Researcher: The target is a DUF3347 domain-containing protein from Marivirga, possibly a single domain of it: MRIQILTVAVCLTSILFSSCNTQSSEQKSETAVDSEVSVTDDGAQNLKAGTVSKEQLEGMLSAYFNIKNALVDTHAENAKSATNELIKHISDGMHSIQEVAKKIQERETIDQIREDFEVLSQDIYKLIKENPEVEKETVYKQYCPMALDNKGAFWLSNQEEIKNPYFGNKMLKCGKVQEKL

The starting design is a 67-residue minibinder: NEEIEEELYKIAQETAEKEMKEFEKEVEKNYPGLSEEEFKEVMDEFKFALAYFLMGLVERIMEIVNQ

In silico complex, binder last:
Amino acid sequence: MRIQILTVAVCLTSILFSSCNTQSSEQKSETAVDSEVSVTDDGAQNLKAGTVSKEQLEGMLSAYFNIKNALVDTHAENAKSATNELIKHISDGMHSIQEVAKKIQERETIDQIREDFEVLSQDIYKLIKENPEVEKETVYKQYCPMALDNKGAFWLSNQEEIKNPYFGNKMLKCGKVQEKL
Amino acid sequence: NEEIEEELYKIAQETAEKEMKEFEKEVEKNYPGLSEEEFKEVMDEFKFALAYFLMGLVERIMEIVNQ
Repeated sequence: MRIQILTVAVCLTSILFSSCNTQSSEQKSETAVDSEVSVTDDGAQNLKAGTVSKEQLEGMLSAYFNIKNALVDTHAENAKSATNELIKHISDGMHSIQEVAKKIQERETIDQIREDFEVLSQDIYKLIKENPEVEKETVYKQYCPMALDNKGAFWLSNQEEIKNPYFGNKMLKCGKVQEKL
Repeated sequence: NEEIEEELYKIAQETAEKEMKEFEKEVEKNYPGLSEEEFKEVMDEFKFALAYFLMGLVERIMEIVNQ
């Protein structure tokens, strides 16, 4: 069985190598967990009930979905441009989101941006969960178990249809809806 | 059937990890002259193909389970 599988794997790799586009070479499966700003809300004692306004949340989500869509299309520069839009909506007290957004802009490869996007997705998810009273469009938490070196990762979408930002066209439909926010 | 799907995800993740380690050993053994860039390309293409195959199996199994 493994001898036959090895022969098939060699043949498959030869077929798969017909594509010379190699931008996917940098795999950093280590998600940069720089979100040590766990005391953000505790450190900002003057924050109002509800840490984000409706308009602010709408702007952040719109920019976030543009980042997601750029990663679905494997467009690193568009992802960075959409991250600039996200930064316009961030409050000074949102240290984790600000830090990951700066990291995305400094990345050299799409794979590095996708690693940071998982951290960003966690931060945006937390923001939504902490502000349930703030009106917004329907958001879907979506998950692919094979994303980020098979560790699994989630993202957020305003569409129920699965378009995977960690794989793009290589595995566009990998995912399922885990939660409706 | 959600419990079954979660177990299949775990099996796919564990299988992928194991097969990637074994494939890496075979590539290093049989192709020691690859550049770092060439090695990464080979490993990435196998990783993608393996993940695609395993998720295809999970999806097909869940179709059968949900009949």

Where does it sit?

Modeller: Its two helices lie against target loops carrying P145, M146, D149, N150, K170 and M171, beside strand residues Y143 and K176. All structures and outcomes here are computed, so experiments might show something else.

Researcher: What about F23Y+F46I+K47P+Y52L?

Modeller: The calculation strongly disfavors it, and no reliable pose emerges. In helix 2, binder K47 has a salt bridge to target D149, and Y52 rests against target M171. Proline removes that charge and may distort the helix, though four simultaneous substitutions leave the cause open.

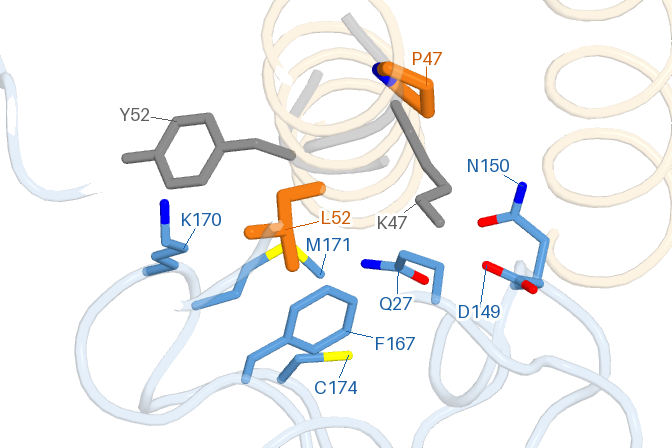
Y52L and K47P overlaid on the earlier pose near target D149 and M171, with old side chains gray, new ones orange and target residues blue. The close-ups each come from a single predicted structure, whose polar contacts are dashed; a bond that most other predictions lack is treated as absent in the text.

Researcher: And F48L?

Modeller: It is expected to help and becomes the current lead. This helix 2 phenylalanine touches target K170, while leucine reaches both K170 and F167. The pose shifts, and binder Y52 gains contact with K170, including a backbone hydrogen bond. The smaller side chain may let the helix settle better.

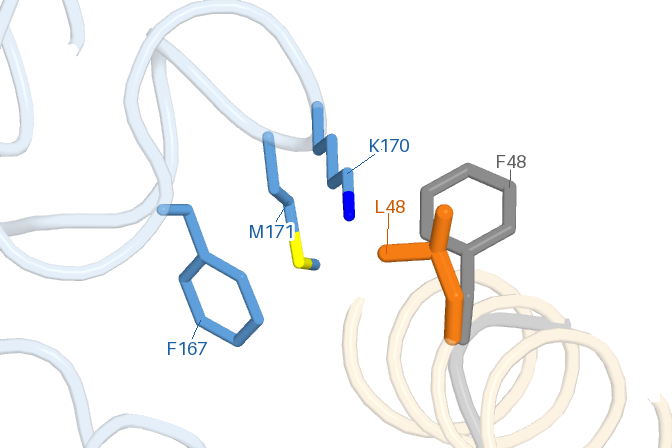
F48L near target F167, K170 and M171, with the old binder overlaid on the new pose.

Researcher: How does E14T+Y52I compare with that?

Modeller: The modelled interaction gets stronger, so both carry forward. Binder I52 keeps target M171 but gives up tyrosine's contacts with K170, and as the pose shifts, binder A51 and M55 lose M171. Position 14, in helix 1, has no stable target contact either way. The contacts don't explain the gain, and neither substitution can be credited alone.

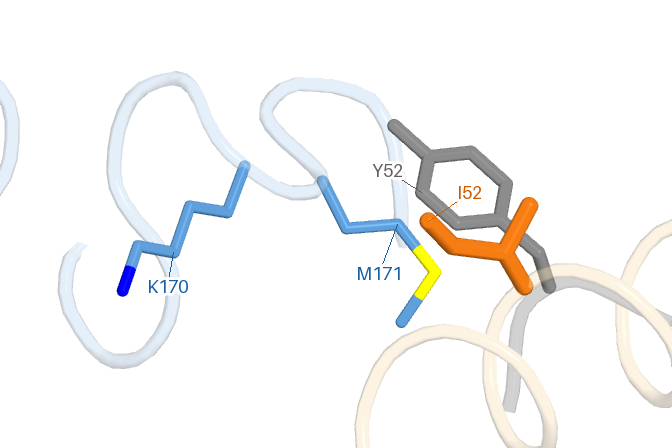
Y52I beside target K170 and M171.

Researcher: What does A51Q do?

Modeller: The predicted effect is strongly negative. Binder A51, in helix 2, lies against target M146, and with glutamine there is no dependable pose. The longer side chain may not fit this particular arrangement.

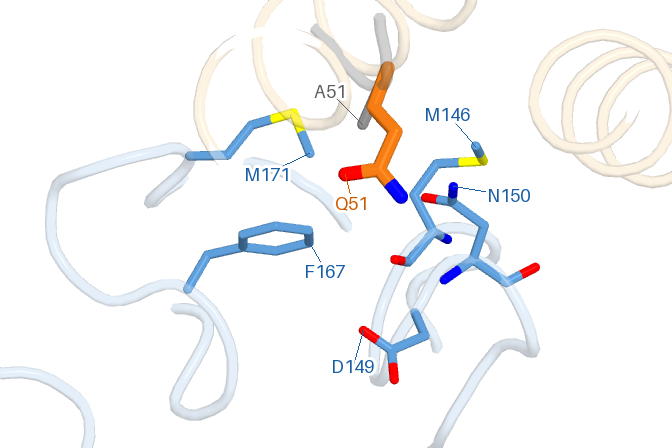
A51Q overlaid on the earlier pose near target M146, N150 and F167.

Researcher: And Y9F+A16F+K18E+A51M?

Modeller: This variant is expected to be a much weaker binder, with no trustworthy placement. In the current lead, Y9 meets target Y143 and P145, while K18 has no lasting contact. Binder A16 and A51 sit against target N150 and M146 respectively, so enlarging both could crowd the interface.

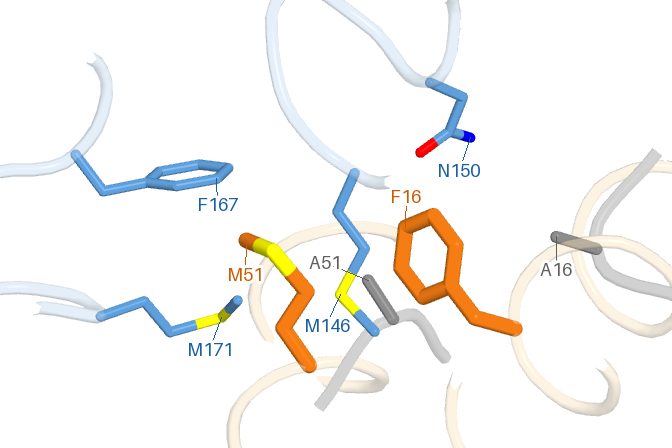
A51M and A16F near target M146, N150, F167 and M171.

Researcher: What about Y9F+Q13K+F39R+L48F?

Modeller: It is expected to hurt badly, and the pose becomes uncertain. Binder Q13, in helix 1, hydrogen-bonds to target Y143 and the backbones of P145 and K151. Lysine cannot reproduce an amide's ability to both donate and accept. L48F also reverses an earlier gain, so there are several suspects.

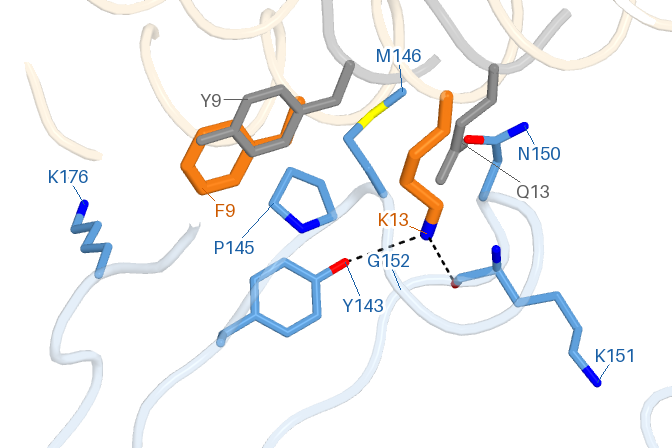
Q13K and Y9F near target Y143, P145 and K151.

Researcher: How does F23Y+V42I+K47L+A51K fare?

Modeller: The modelled interaction gets far weaker, without a credible pose. Leucine cannot keep binder K47's salt bridge to target D149, and lysine puts a charge where A51 meets hydrophobic target M146. Either could matter, whereas binder F23 and V42 have little or no target contact.

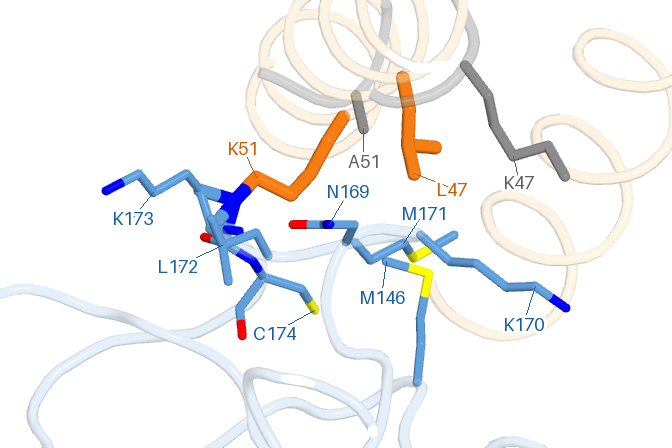
A51K and K47L near target M146, K170 and M171.

Researcher: And A51S+M55Y?

Modeller: The pair is heavily disfavored by the calculation, which finds no convincing placement. Binder M55, in helix 2, nestles against target P145 and M146. A rigid ring may fit there less well than flexible methionine, but the polar serine at 51 could also contribute.

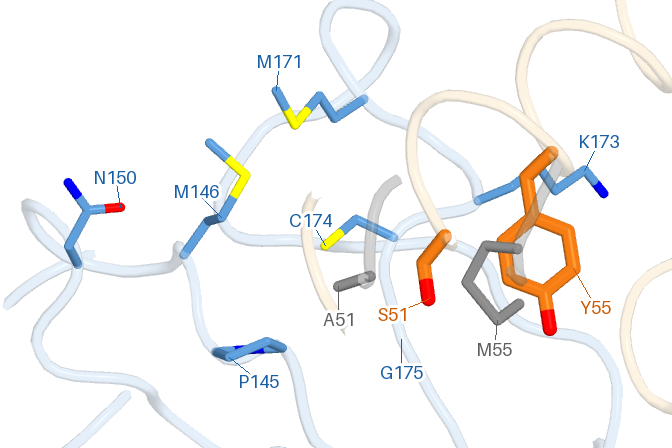
M55Y and A51S near target P145, M146 and M171.

Researcher: What happens with E19R+E38R+E41Q+E45Q?

Modeller: The predicted effect is negative. Binder R19 makes fuller contact with target I15 than glutamate does, and the shifted pose brings M55 onto target M171. However, Q41 loses the salt bridge E41 makes with target R2, while 38 and 45 remain without stable contacts. That loss, or the large change in net charge, may outweigh the added packing.

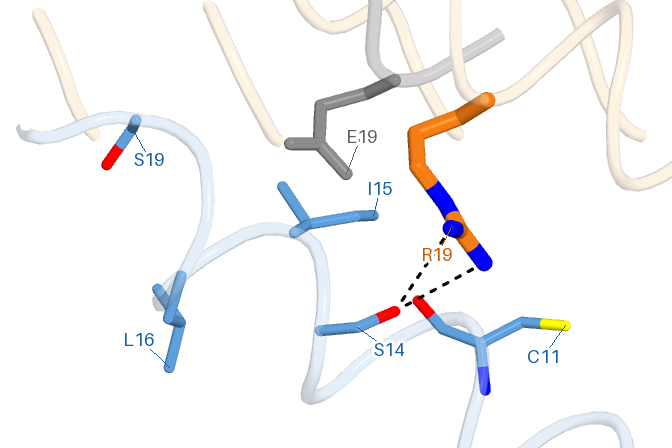
E19R near target S14, I15 and L16.

Researcher: And Y9F+F23E+E45R+A51Q?

Modeller: The calculation favors it, making it the current lead, in a different pose. Binder Q51 hydrogen-bonds to target N150 and the M146 backbone, and lies against both residues and F167. F9 keeps tyrosine's contacts with target Y143 and P145, E23 grazes target M1, and R45 has no stable partner. Since A51Q alone is strongly disfavored in the earlier background, its value appears to depend on the accompanying substitutions.

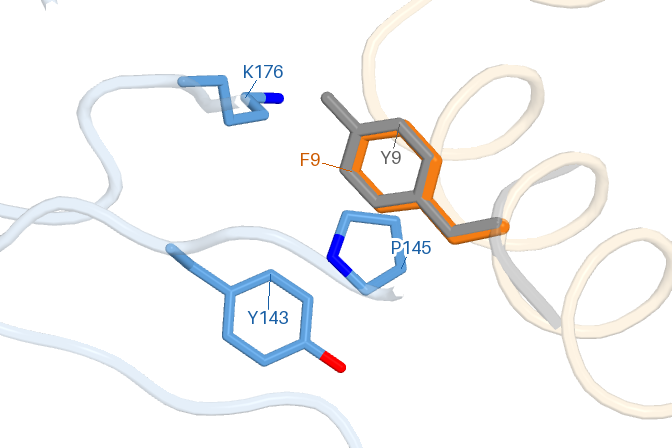
Y9F near target Y143, P145 and K176, with the old binder overlaid on the new pose.

Researcher: What does Q51M do from there?

Modeller: It is expected to hurt greatly. Methionine touches target P145, M146 and C174 but cannot make glutamine's hydrogen bonds. The pose shifts, and despite some new packing elsewhere, binder Q13 loses its bond to target Y143 and A16 leaves target N150. This suggests the amide at 51 helps hold this pose.

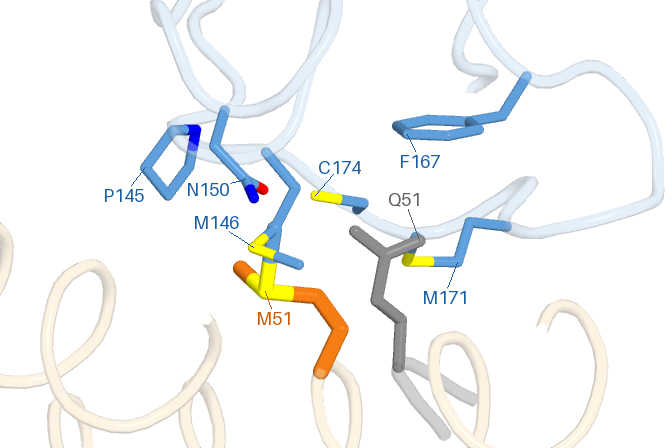
Q51M among target P145, M146, N150, F167 and C174.

Researcher: And T14E?

Modeller: The modelled interaction weakens sharply, and no reliable pose remains. Binder T14 has no stable target contact, so contacts don't explain this. The result does hint that E14T contributes to the earlier gain with Y52I.

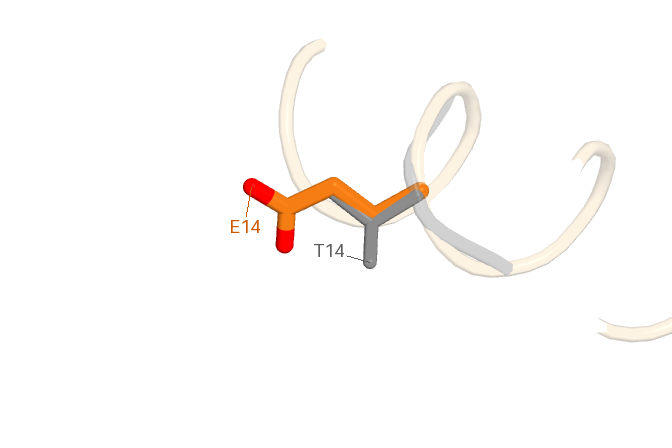
T14E overlaid on the earlier pose, with no target residue close enough to draw.

Researcher: What about L8F+T15I+F53Y+M55K?

Modeller: Expect a much weaker binder, as the prediction settles on no clear pose. In the current lead, M55 sits among target P145, M146, M171 and C174, a nonpolar patch likely to penalize lysine's charge. The other three positions lack stable target contacts, though they could affect the binder's fold.

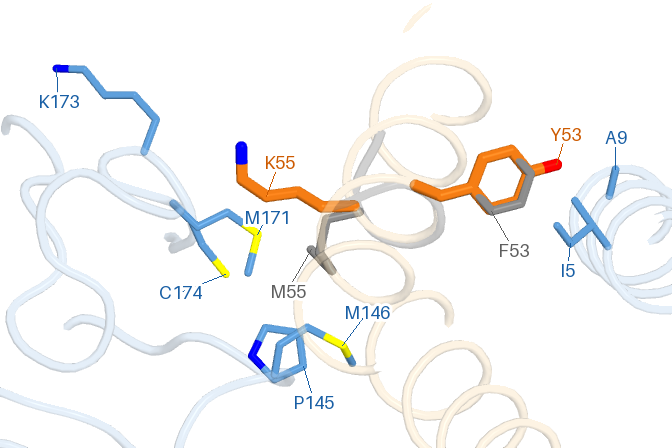
M55K and F53Y overlaid on the earlier pose near target P145, M146, M171 and C174.

Researcher: How does E19W+L54A do?

Modeller: Its predicted effect is very negative, with the placement unresolved. Binder E19 only brushes target V8, and L54 only brushes target L12, so those contacts explain little. Tryptophan's bulk or lost packing between the binder's helices might be responsible.

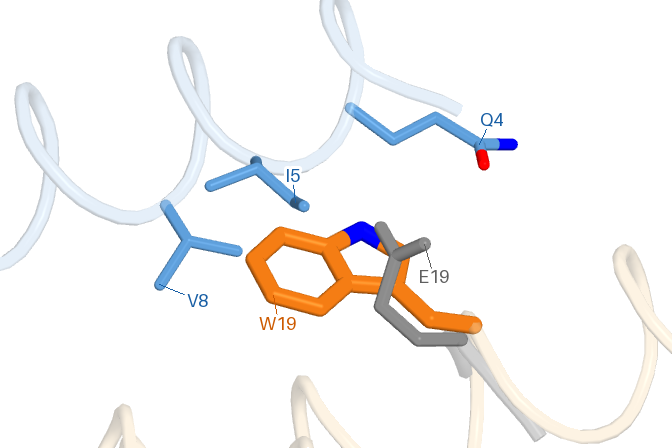
E19W overlaid on the earlier pose near target Q4, I5 and V8.

Researcher: And F9M+Q13K+L57A+V65I?

Modeller: It is strongly disfavored by the calculation and has no dependable pose. It removes the binder's ring against target Y143 and P145, the amide that hydrogen-bonds to those residues, and the leucine against target L12. Both variants containing Q13K fare poorly, but neither isolates it.

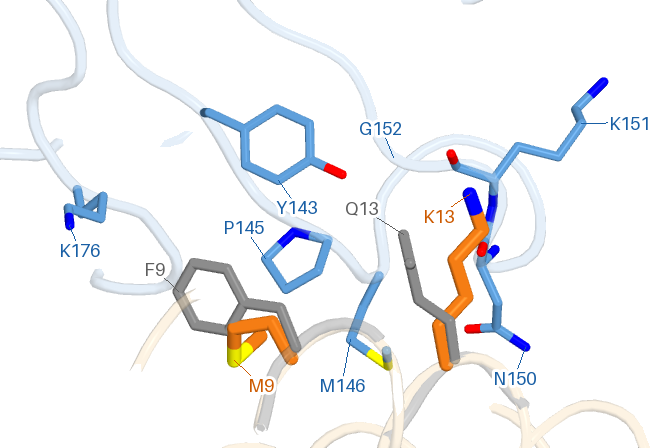
Q13K and F9M overlaid on the earlier pose near target Y143, P145 and M146.

Researcher: Which design comes out best?

Modeller: The one carrying Y9F+E14T+F23E+E45R+F48L+A51Q+Y52I. It is expected to be a much stronger binder than the start, and its interface is predicted with confidence: NEEIEEELFKIAQTTAEKEMKEEEKEVEKNYPGLSEEEFKEVMDRFKLALQIFLMGLVERIMEIVNQ

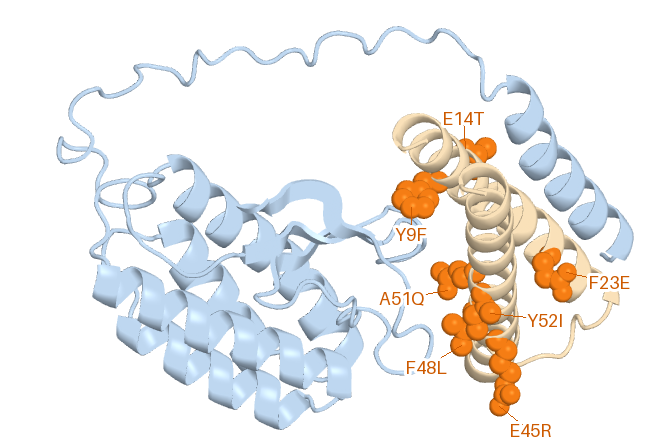
The final complex, with the target pale blue, the binder pale orange and side chains that differ from the start as orange spheres.

Researcher: So what does this target want from a binder?

Modeller: The predictions favor a nonpolar center supported by amides. Binder F9 covers target Y143 and P145, L48 meets F167 and K170, I52 meets M171, and M55 fills the patch around M146. Binder I11 and L57 touch the target's helical I15 and L12. Glutamines at 13 and 51 supply hydrogen bonds to the target's Y143 to N150 stretch, while binder E5 and K47 pair with target K176 and D149.

Single substitutions support leucine over phenylalanine at 48, threonine over glutamate at 14, and glutamine over methionine at 51, although that glutamine depends on its background. Combined variants suggest, less firmly, avoiding lysine at 13, bulk at 16, loss of the charge at 47, and a charge or ring at 55.